# Edits to a nanobody designed against a phage tail assembly protein

The target was a phage tail assembly protein from Micrococcales, or possibly one domain of it. The site was largely helical and included a short loop, with a hydrophobic patch bordered by charged and polar side chains.

Target sequence: MATRRTSEKPKYQVVDGKLHAQTPEGEIILPLRFKTKLIRAARDIKNGQGDELDQFFYIIDALGDFDTLAVIDELDFVEETTPLVMEFFKAFGEQQRATTGESRASSN

Starting nanobody (VHH): QVQLVESGGALVQPGGSLRLSCAASGFDAGYFSRRWYRQAPGKEREWVAGMNALVRSTSYEDSVKGRFTISRDDARNTVYLQMNSLKPEDTAVYYCNVGVLNLYWGQGTQVTVSS

Folding the sequences together gives this model.
């Protein structure tokens, strides 16, 4: 299969338990481990009906990471922010599987 | 190709039961919230039940609580809706949904509860 000609960093990569995302507005680095209290609060947004976007911003706001928010605020919502949120949830879920002692191949 | 396929819809008598399935392909749906919605003729689509991505907790619309149960089978990349004590007002097309901003939807499965 053809490979890229450039040696740029991957768009998304988990490094040292953190999600690294390359964006037109800069690199975003997101933690993937959180206290239970924060996760429970994010779950309870909108009486449990919050979507991944609601939960994502609740978490980022609660961490107080204003530098990351500043980068996100400049991103195209559809082309950059939405995929970032999806990758965050995927990376978070993969981290939890590793914590339970086994990485498994997902269904296709 | 991301796909969601609902199945299990049928015609049943009041008080009957059905189990709906939503099989996902093209991605691992287990990372994301999964939700069931329904739409009766002439009505807006309404949320019925959901499974949260962060903690895998479940929640239900008041009119179905205690009667419907959402569950999952990660090995089959599938989410289920067990519907018991069915009533004529449960008649609708049922849809499953996965992902951010409700981007991925199935085509729906018809449930009809005869009066």
């Amino acid at each position: 299969m053809a490979t890229r000609r450039t040696s740029e960093k991957p768009k998304y990569q988990v490094v040292d338990g953190k999600l690294h995302a390359q964006t037109p507005e800069g690199e975003i680095i997101l933690p993937l481990r959180f206290k239970t209290k924060l996760i429970r609060a994010a779950r309870d947004i909108k009486n449990g009906q919050g979507d991944e976007l609601d939960q994502f911003f609740y978490i980022i706001d609660a961490l107080g990471d204003f530098d990351t928010l500043a980068v996100i605020d400049e991103l195209d919502f559809v082309e950059e922010t939405t995929p970032l949120v999806m990758e965050f949830f995927k990376a978070f879920g993969e981290q939890q599987r590793a914590t339970t002692g086994e990485s498994r191949a997902s269904s296709n | 190709q991301v796909q969601l396929v609902e199945s299990g819809g049928a015609l049943v008598q009041p008080g009957g039961s059905l189990r709906l399935s939503c099989a996902a392909s093209g991605f691992d749906a287990g990372y994301f919230s999964r939700r069931w919605y329904r739409q009766a003729p002439g009505k807006e689509r309404e949320w019925v039940a959901g499974m949260n991505a962060l903690v895998r907790s479940t929640s239900y619309e008041d009119s179905v609580k205690g009667r419907f149960t959402i569950s999952r089978d990660d090995a089959r990349n599938t989410v289920y809706l067990q519907m018991n004590s069915l009533k004529p007002e449960d008649t609708a097309v049922y849809y499953c949904n996965v992902g951010v901003l409700n981007l991925y939807w199935g085509q729906g499965t018809q449930v009809t509860v005869s009066s």

All structures and binding outcomes described here were computed, and none was measured. Residues are numbered sequentially along each chain, without an antibody numbering scheme.

In the starting model, binder F32, A53 and L54 gathered around target F89, while binder V100 lay against the target's E52, M86 and their neighbours. Binder Y31 rested along the target helix from K90 to R97. Binder S33 hydrogen-bonded to target E52, which also formed a salt bridge with binder R35. Each variant was made from, and compared with, the best design up to that point, called the parent sequence.

(1) With F27I, Y31W, N52Y and L101M, the binder was predicted to bind less readily, and the edits were dropped. In the parent sequence, Y31 in CDR1 hydrogen-bonded to target E94, N52 in CDR2 hydrogen-bonded to target Q55, and L101 in CDR3 touched target L53 and F77. Binder F27 had no stable contact. The larger rings may have disrupted the polar pairings, but the variant could not be placed reliably on the target, and no single edit could be blamed.

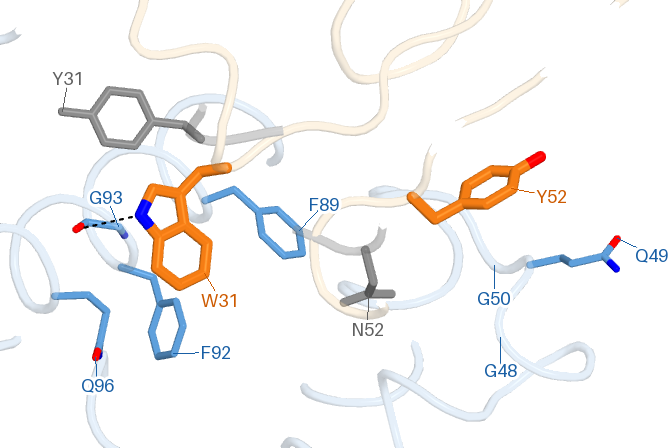
Y31W and N52Y near target Q49, F89, F92 and Q96, with old side chains in gray, new ones in orange and target residues in blue. Throughout, dashed lines are the polar contacts of just the one model drawn; a bond that most other predictions lack is treated as absent in the text.

(2) The form carrying Y31D, A53I, V55D and S57Q was modelled as gripping the target less tightly and was set aside. Beforehand, binder Y31 lay on the helix bearing target E94, binder A53 met target F89, and binder V55 leaned on target R43, which binder S57 only grazed. No dependable pose emerged afterwards. An acid near E94 or extra bulk against F89 could have been costly, but the effects could not be separated.

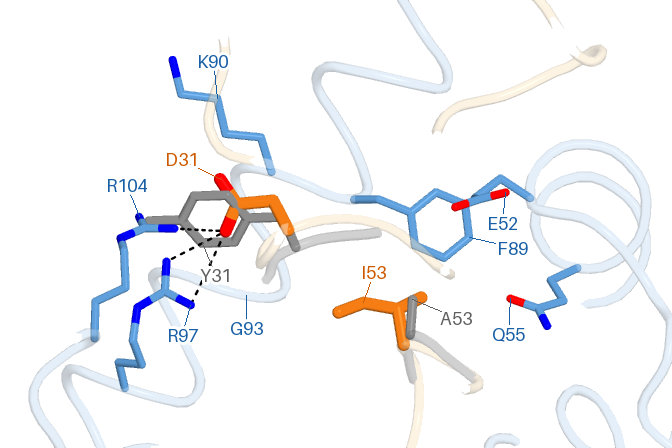
Y31D and A53I with target E52, Q55, F89, K90 and R97.

(3) For the S57T variant, binding was expected to be on par with that of the parent sequence, which was retained. The CDR2 serine had only brushed target R43, and threonine made no lasting contact. Exchanging one small hydroxyl side chain for another at the edge of the interface apparently mattered little.

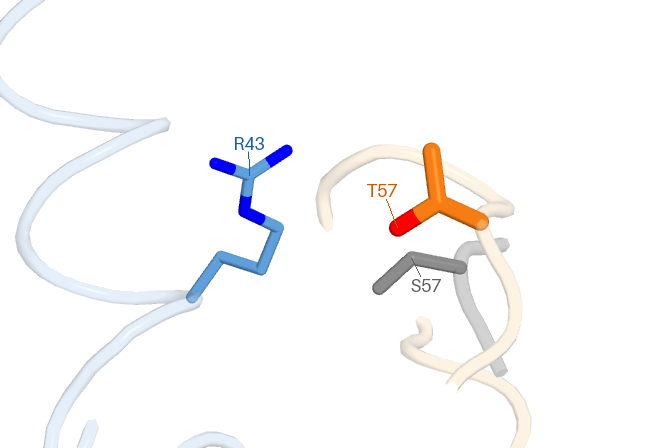
S57T beside target R43.

(4) G99E was computed to be a probable impairment and was not kept. This CDR3 glycine had lain just within reach of target E52, and the glutamate variant had no reliable pose. A plausible explanation is that the edit put both bulk and negative charge close to the target's acidic D51 and E52.

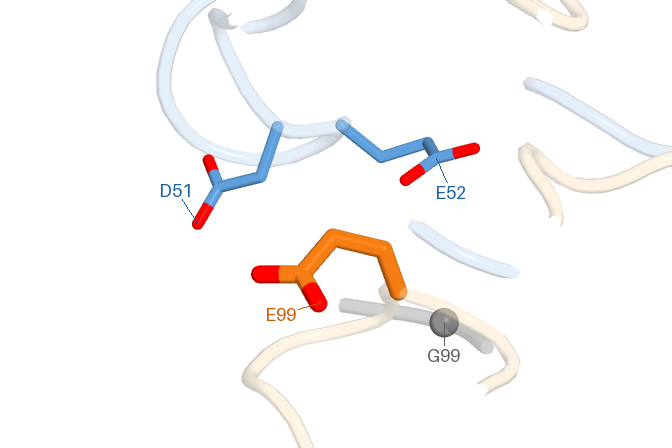
G99E with target D51 and E52.

(5) Together, Y31H, N52A, V55G and V100R gave what was predicted to be a worse binder, so the parent sequence stood. Binder Y31 and N52 had hydrogen-bonded to target E94 and Q55, respectively, and binder V55 had touched target R43. Binder V100 had sat among target E52, L53, T82, V85 and M86. That largely nonpolar setting may suit a long, charged arginine poorly, although the combined edits and the lack of a trustworthy pose left the cause open.

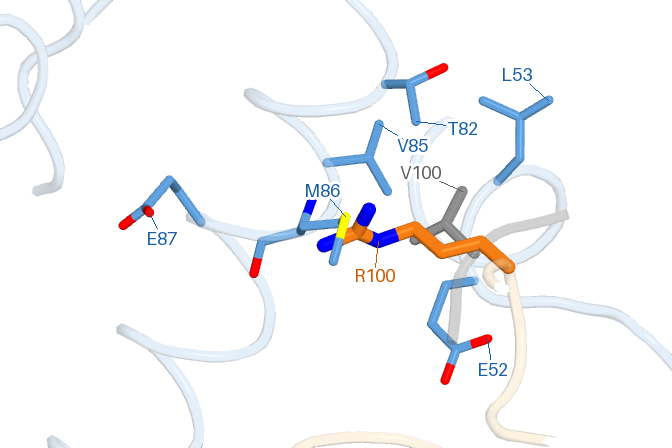
V100R, with the variant laid onto the earlier design's pose, among target E52, L53, T82, V85 and M86.

(6) In terms of predicted binding, V55D alone made the binder far superior, and this variant became the parent sequence. Valine at this CDR2 position had simply rested against target R43. Aspartate kept that contact and added a salt bridge to the arginine, which probably accounted for the gain. The same edit had been present in variant 2, where its companions evidently masked any benefit.

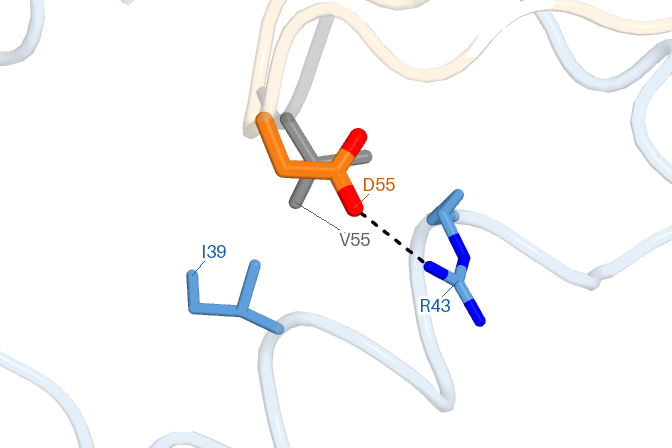
V55D with target I39 and R43.

(7) Carrying R35H, the binder was predicted to engage the target less readily, and the variant was discarded. The CDR1 arginine had formed a salt bridge with target E52, whereas the shorter, mostly neutral histidine only skimmed Q49 and G50 in the target loop. A salt bridge from binder D28 to target R97 also disappeared, as did contact between binder L54 and target I59. The lost charge pairing was a likely cause.

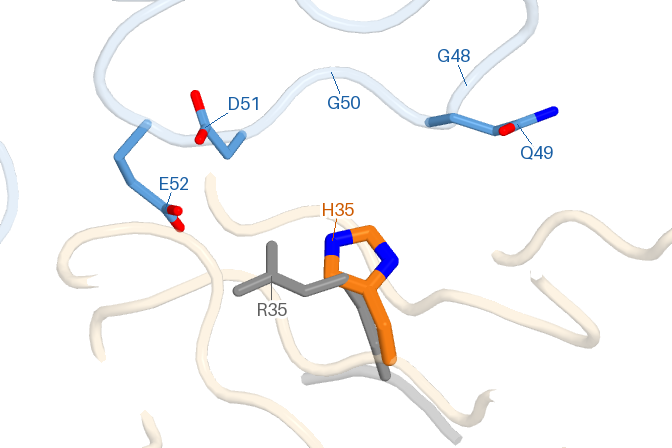
R35H beside the target stretch from G48 to E52.

(8) The form combining G30I, F32Y, R35H and S57Y was modelled as holding the target more tightly, and all four edits passed into the parent sequence. Binder Y32 kept the phenylalanine's contacts with target E52, M86 and F89 and added a hydrogen bond to the M86 backbone. Binder Y57 lay against target R43, which serine had scarcely reached. At binder position 35, contact with target Q49 replaced the salt bridge to target E52, while I30, like the glycine before it, only grazed target R97. The pose shifted, bringing binder D55 against target I39 and giving binder V100 a backbone hydrogen bond to target E52. Binder D28 and Y31 lost their contacts with target R97, and binder N52 drew back from target R43. The tyrosines were plausible contributors, but this variant alone could not apportion credit.

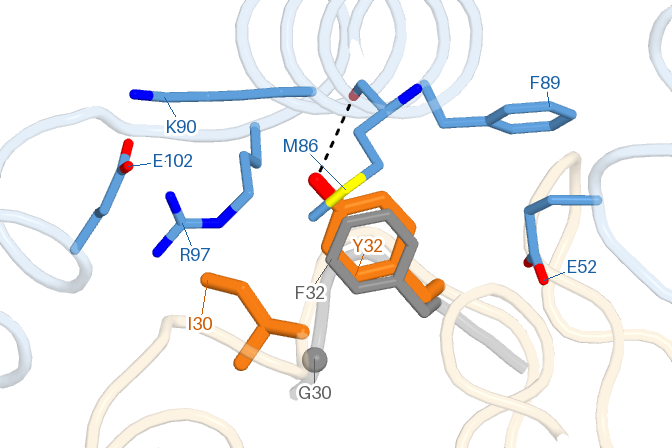
F32Y and G30I with target E52, M86, F89, K90 and R97.

(9) For the variant with I30D, Y31H, Y32T and A53S, binding was expected to be far weaker, and it was not carried forward. The nanobody adopted a different pose. Its residue 31 left target K90, G93 and E94 for target D51, and its residue 32 lost target M86 and F89, keeping only a marginal contact with target E52. Binder D30 and S53 had no stable partners. Removing so much aromatic and nonpolar surface at once probably undid the fit against the helix.

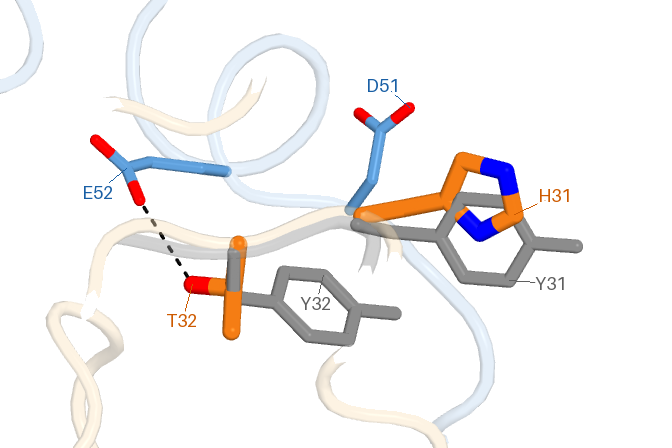
Y31H and Y32T near target D51 and E52, with the old binder laid onto the new pose.

(10) N52S left the binder inferior to the parent sequence in predicted binding and was rejected. Both asparagine and serine made only glancing contact with target R43 and Q55, and binder L54 actually gained contact with target A42 and Q55. The contacts did not explain the decline.

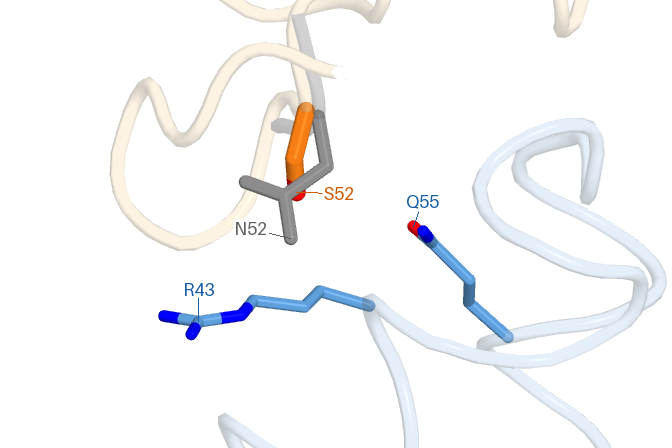
N52S with target R43 and Q55.

(11) With L103D, the binder was predicted to bind about as before, and the parent sequence was unchanged. Neither leucine nor aspartate at this CDR3 position touched the target consistently, which probably explained why a new charge was tolerated. Binder N52 regained its contact with target R43 and its hydrogen bond to target Q55, without evident benefit.

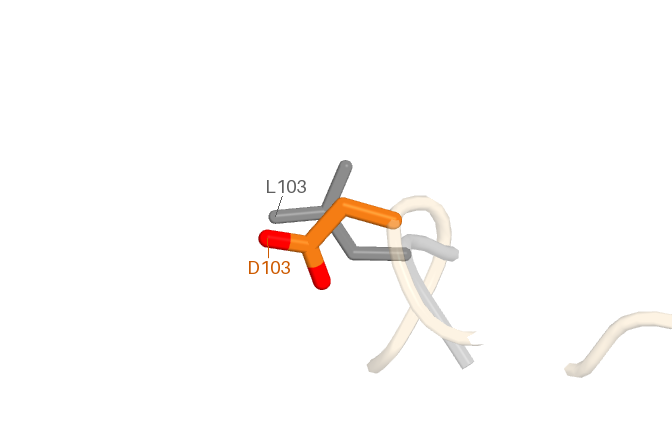
L103D, with no target residue close enough to be drawn.

(12) The Y57E form was computed to grip the target far less tightly and was dropped. Glutamate still lay against target R43 but formed no salt bridge, despite its opposite charge. Binder H35, L54 and D55 lost contact with target Q49, I59 and I39, respectively, and new contacts at binder N52 and L54 did not compensate. A broad aromatic face may suit this arginine better than another acid, particularly with binder D55 already paired to it.

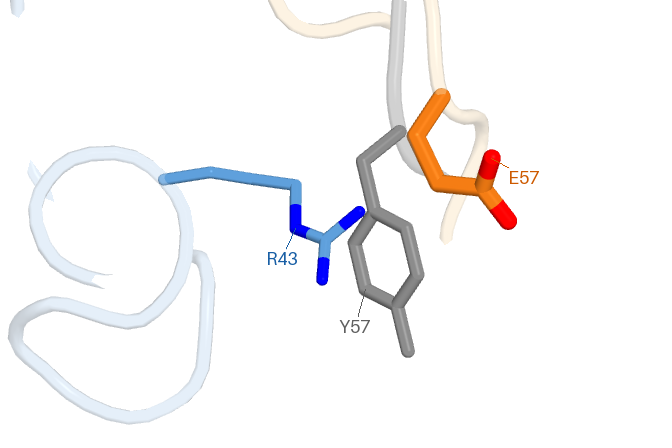
Y57E beside target R43.

(13) For the Y31L variant, binding was expected to be far weaker than that of the parent sequence, so tyrosine stayed. It had covered target K90, G93 and E94 and hydrogen-bonded to E94, whereas the leucine variant could not be positioned with confidence. A glycine such as G93 leaves a flat spot on a helix where a ring can lie. Leucine, with neither ring nor hydroxyl, presumably could not reproduce that fit.

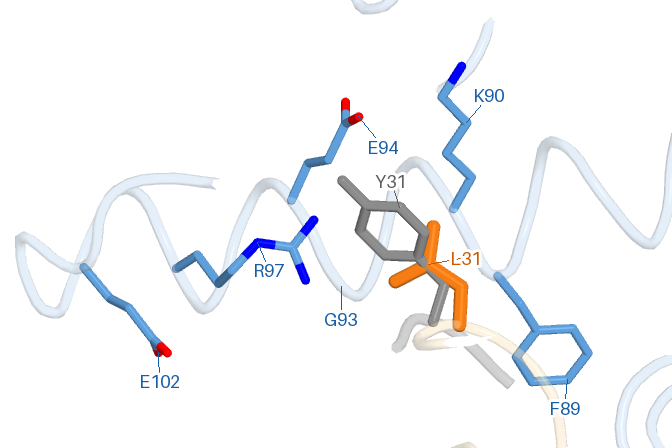
Y31L with target F89, K90, G93, E94 and R97.

(14) The reversion Y32F was predicted to be a large impairment and was not adopted. Phenylalanine retained the ring contacts with target E52, M86 and F89, and binder L54 gained contact with target Q55, but the hydrogen bond to the M86 backbone vanished. Since the two side chains differ only by a hydroxyl, that bond was the likely source of the difference. The result also supported a contribution from F32Y in variant 8.

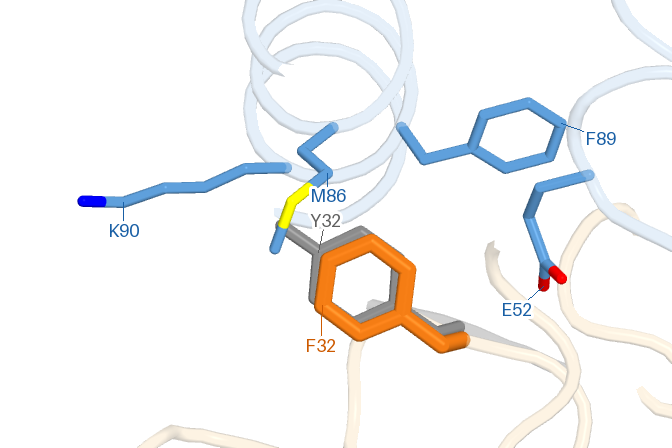
Y32F with target E52, M86, F89 and K90.

(15) L54G gave what was modelled as a far worse binder, and leucine was retained. This CDR2 side chain had nestled among target I39, I59, F89 and F92, while glycine made no stable contact. The pose shifted, and binder H35, A53 and D55 came away from target Q49, F89 and I39, respectively. Binder F27 and V100 picked up contacts with target M86 and V85, but these apparently could not make up for vacating the hydrophobic patch.

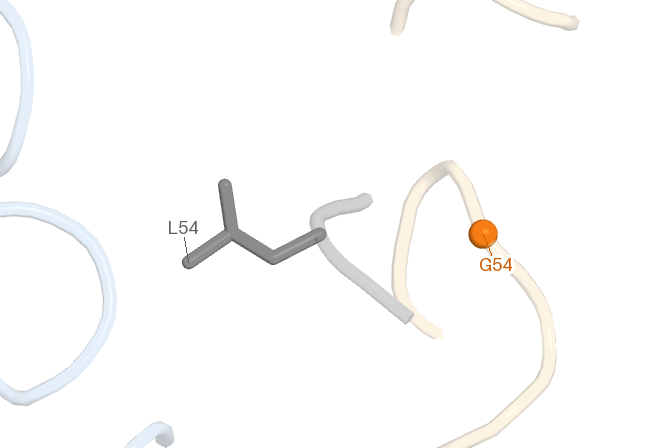
L54G, with the old binder laid onto the new pose and no target residue near enough to be drawn.

(16) In computed binding, A53G made the binder superior to the parent sequence, which it replaced. Alanine had touched target F89, whereas glycine only brushed target E52. Nearby, binder S33 and N52 both gained hydrogen bonds to target Q55, and N52 settled against target R43, although binder L54 lost contact with target I59. Removing the methyl group may have given CDR2 the room or backbone freedom to improve the neighbouring polar contacts.

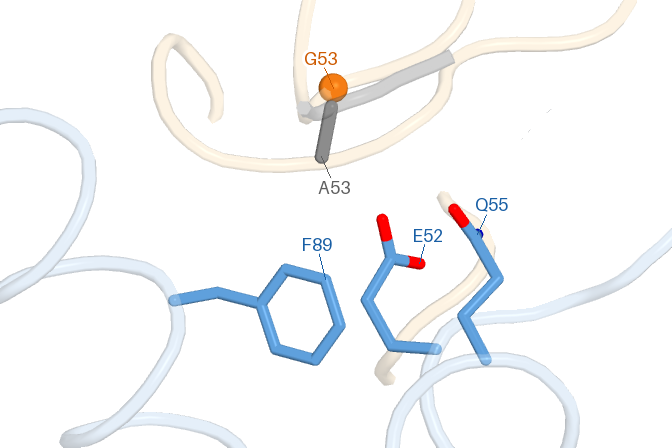
A53G with target E52, Q55 and F89.

(17) With Y57Q, the binder was predicted to bind far less readily, and the edit was discarded. Glutamine remained against target R43 and even hydrogen-bonded to it. Binder D55 exchanged its packing against target I39 for packing against R43, and binder L54 gained contact with target Q55. These changes did not obviously account for so large a loss. Taken with variant 12, the result suggested that a flexible polar side chain could not replace the tyrosine ring against the arginine.

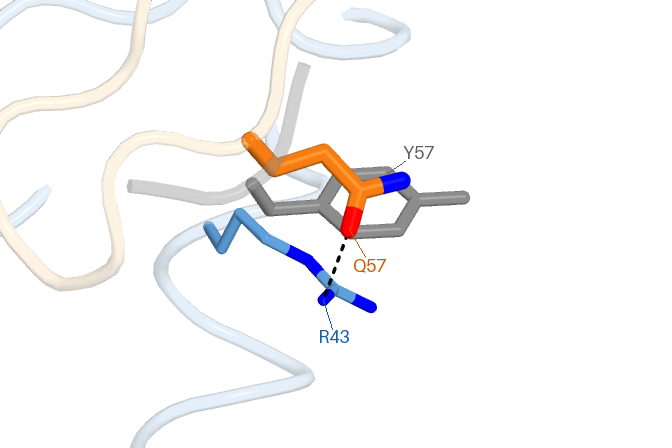
Y57Q beside target R43.

(18) The N102P form was modelled as gripping the target about as tightly, and the parent sequence was kept. The CDR3 asparagine had hydrogen-bonded to target D51, while proline simply rested against it. A new hydrogen bond between the backbones of binder G99 and target E52 may have offset the loss.

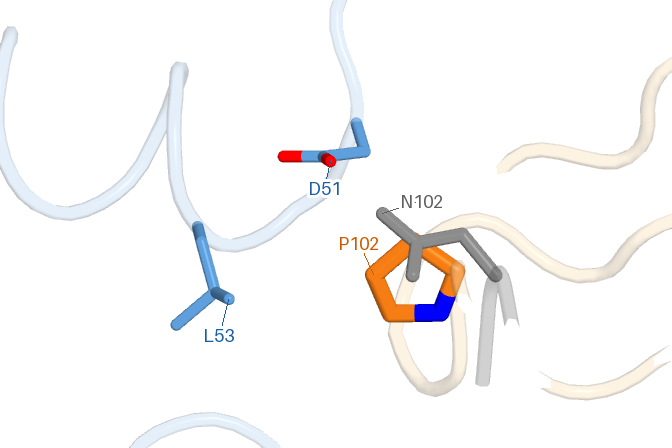
N102P with target D51 and L53.

The best design overall was variant 16, which carried G30I, F32Y, R35H, A53G, V55D and S57Y. It was predicted to bind far better than the starting nanobody, and its interface was modelled with confidence.

Final sequence: QVQLVESGGALVQPGGSLRLSCAASGFDAIYYSRHWYRQAPGKEREWVAGMNGLDRYTSYEDSVKGRFTISRDDARNTVYLQMNSLKPEDTAVYYCNVGVLNLYWGQGTQVTVSS

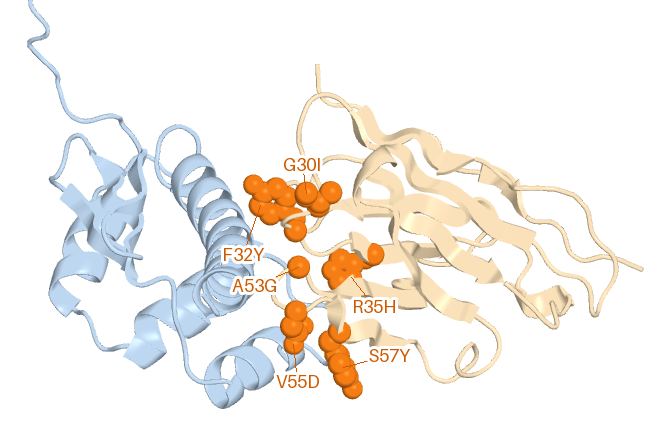
The whole final complex, with the target in pale blue, the binder in pale orange and the side chains that differ from the start as orange spheres.

For this target, the predictions favored a hydrophobic anchor flanked by tyrosines and specific polar pairings. Binder position 54 needed a nonpolar side chain such as leucine against target I39, F89 and F92. Tyrosine was preferred at binder position 31, lying over target G93 and bonding to E94, and at position 32, where its hydroxyl reached the backbone of target M86. Target R43 was best served by an aspartate at binder position 55 together with a tyrosine at 57. Glycine at binder position 53 and asparagine at 52 were favored, with binder S33 and N52 hydrogen-bonding to target Q55. Binder S33 and V100 also held target E52, though neither was edited alone. Binder I30 and H35 had no demonstrated benefit of their own, and R35H by itself was unfavorable.

The predictions argued against removing the ring at binder position 31 or 57, the hydroxyl at 32 or the side chain at 54, and against placing glutamate at 99, near the target's acidic D51 and E52. Binder positions 102 and 103 tolerated the edits tried but gained nothing from them.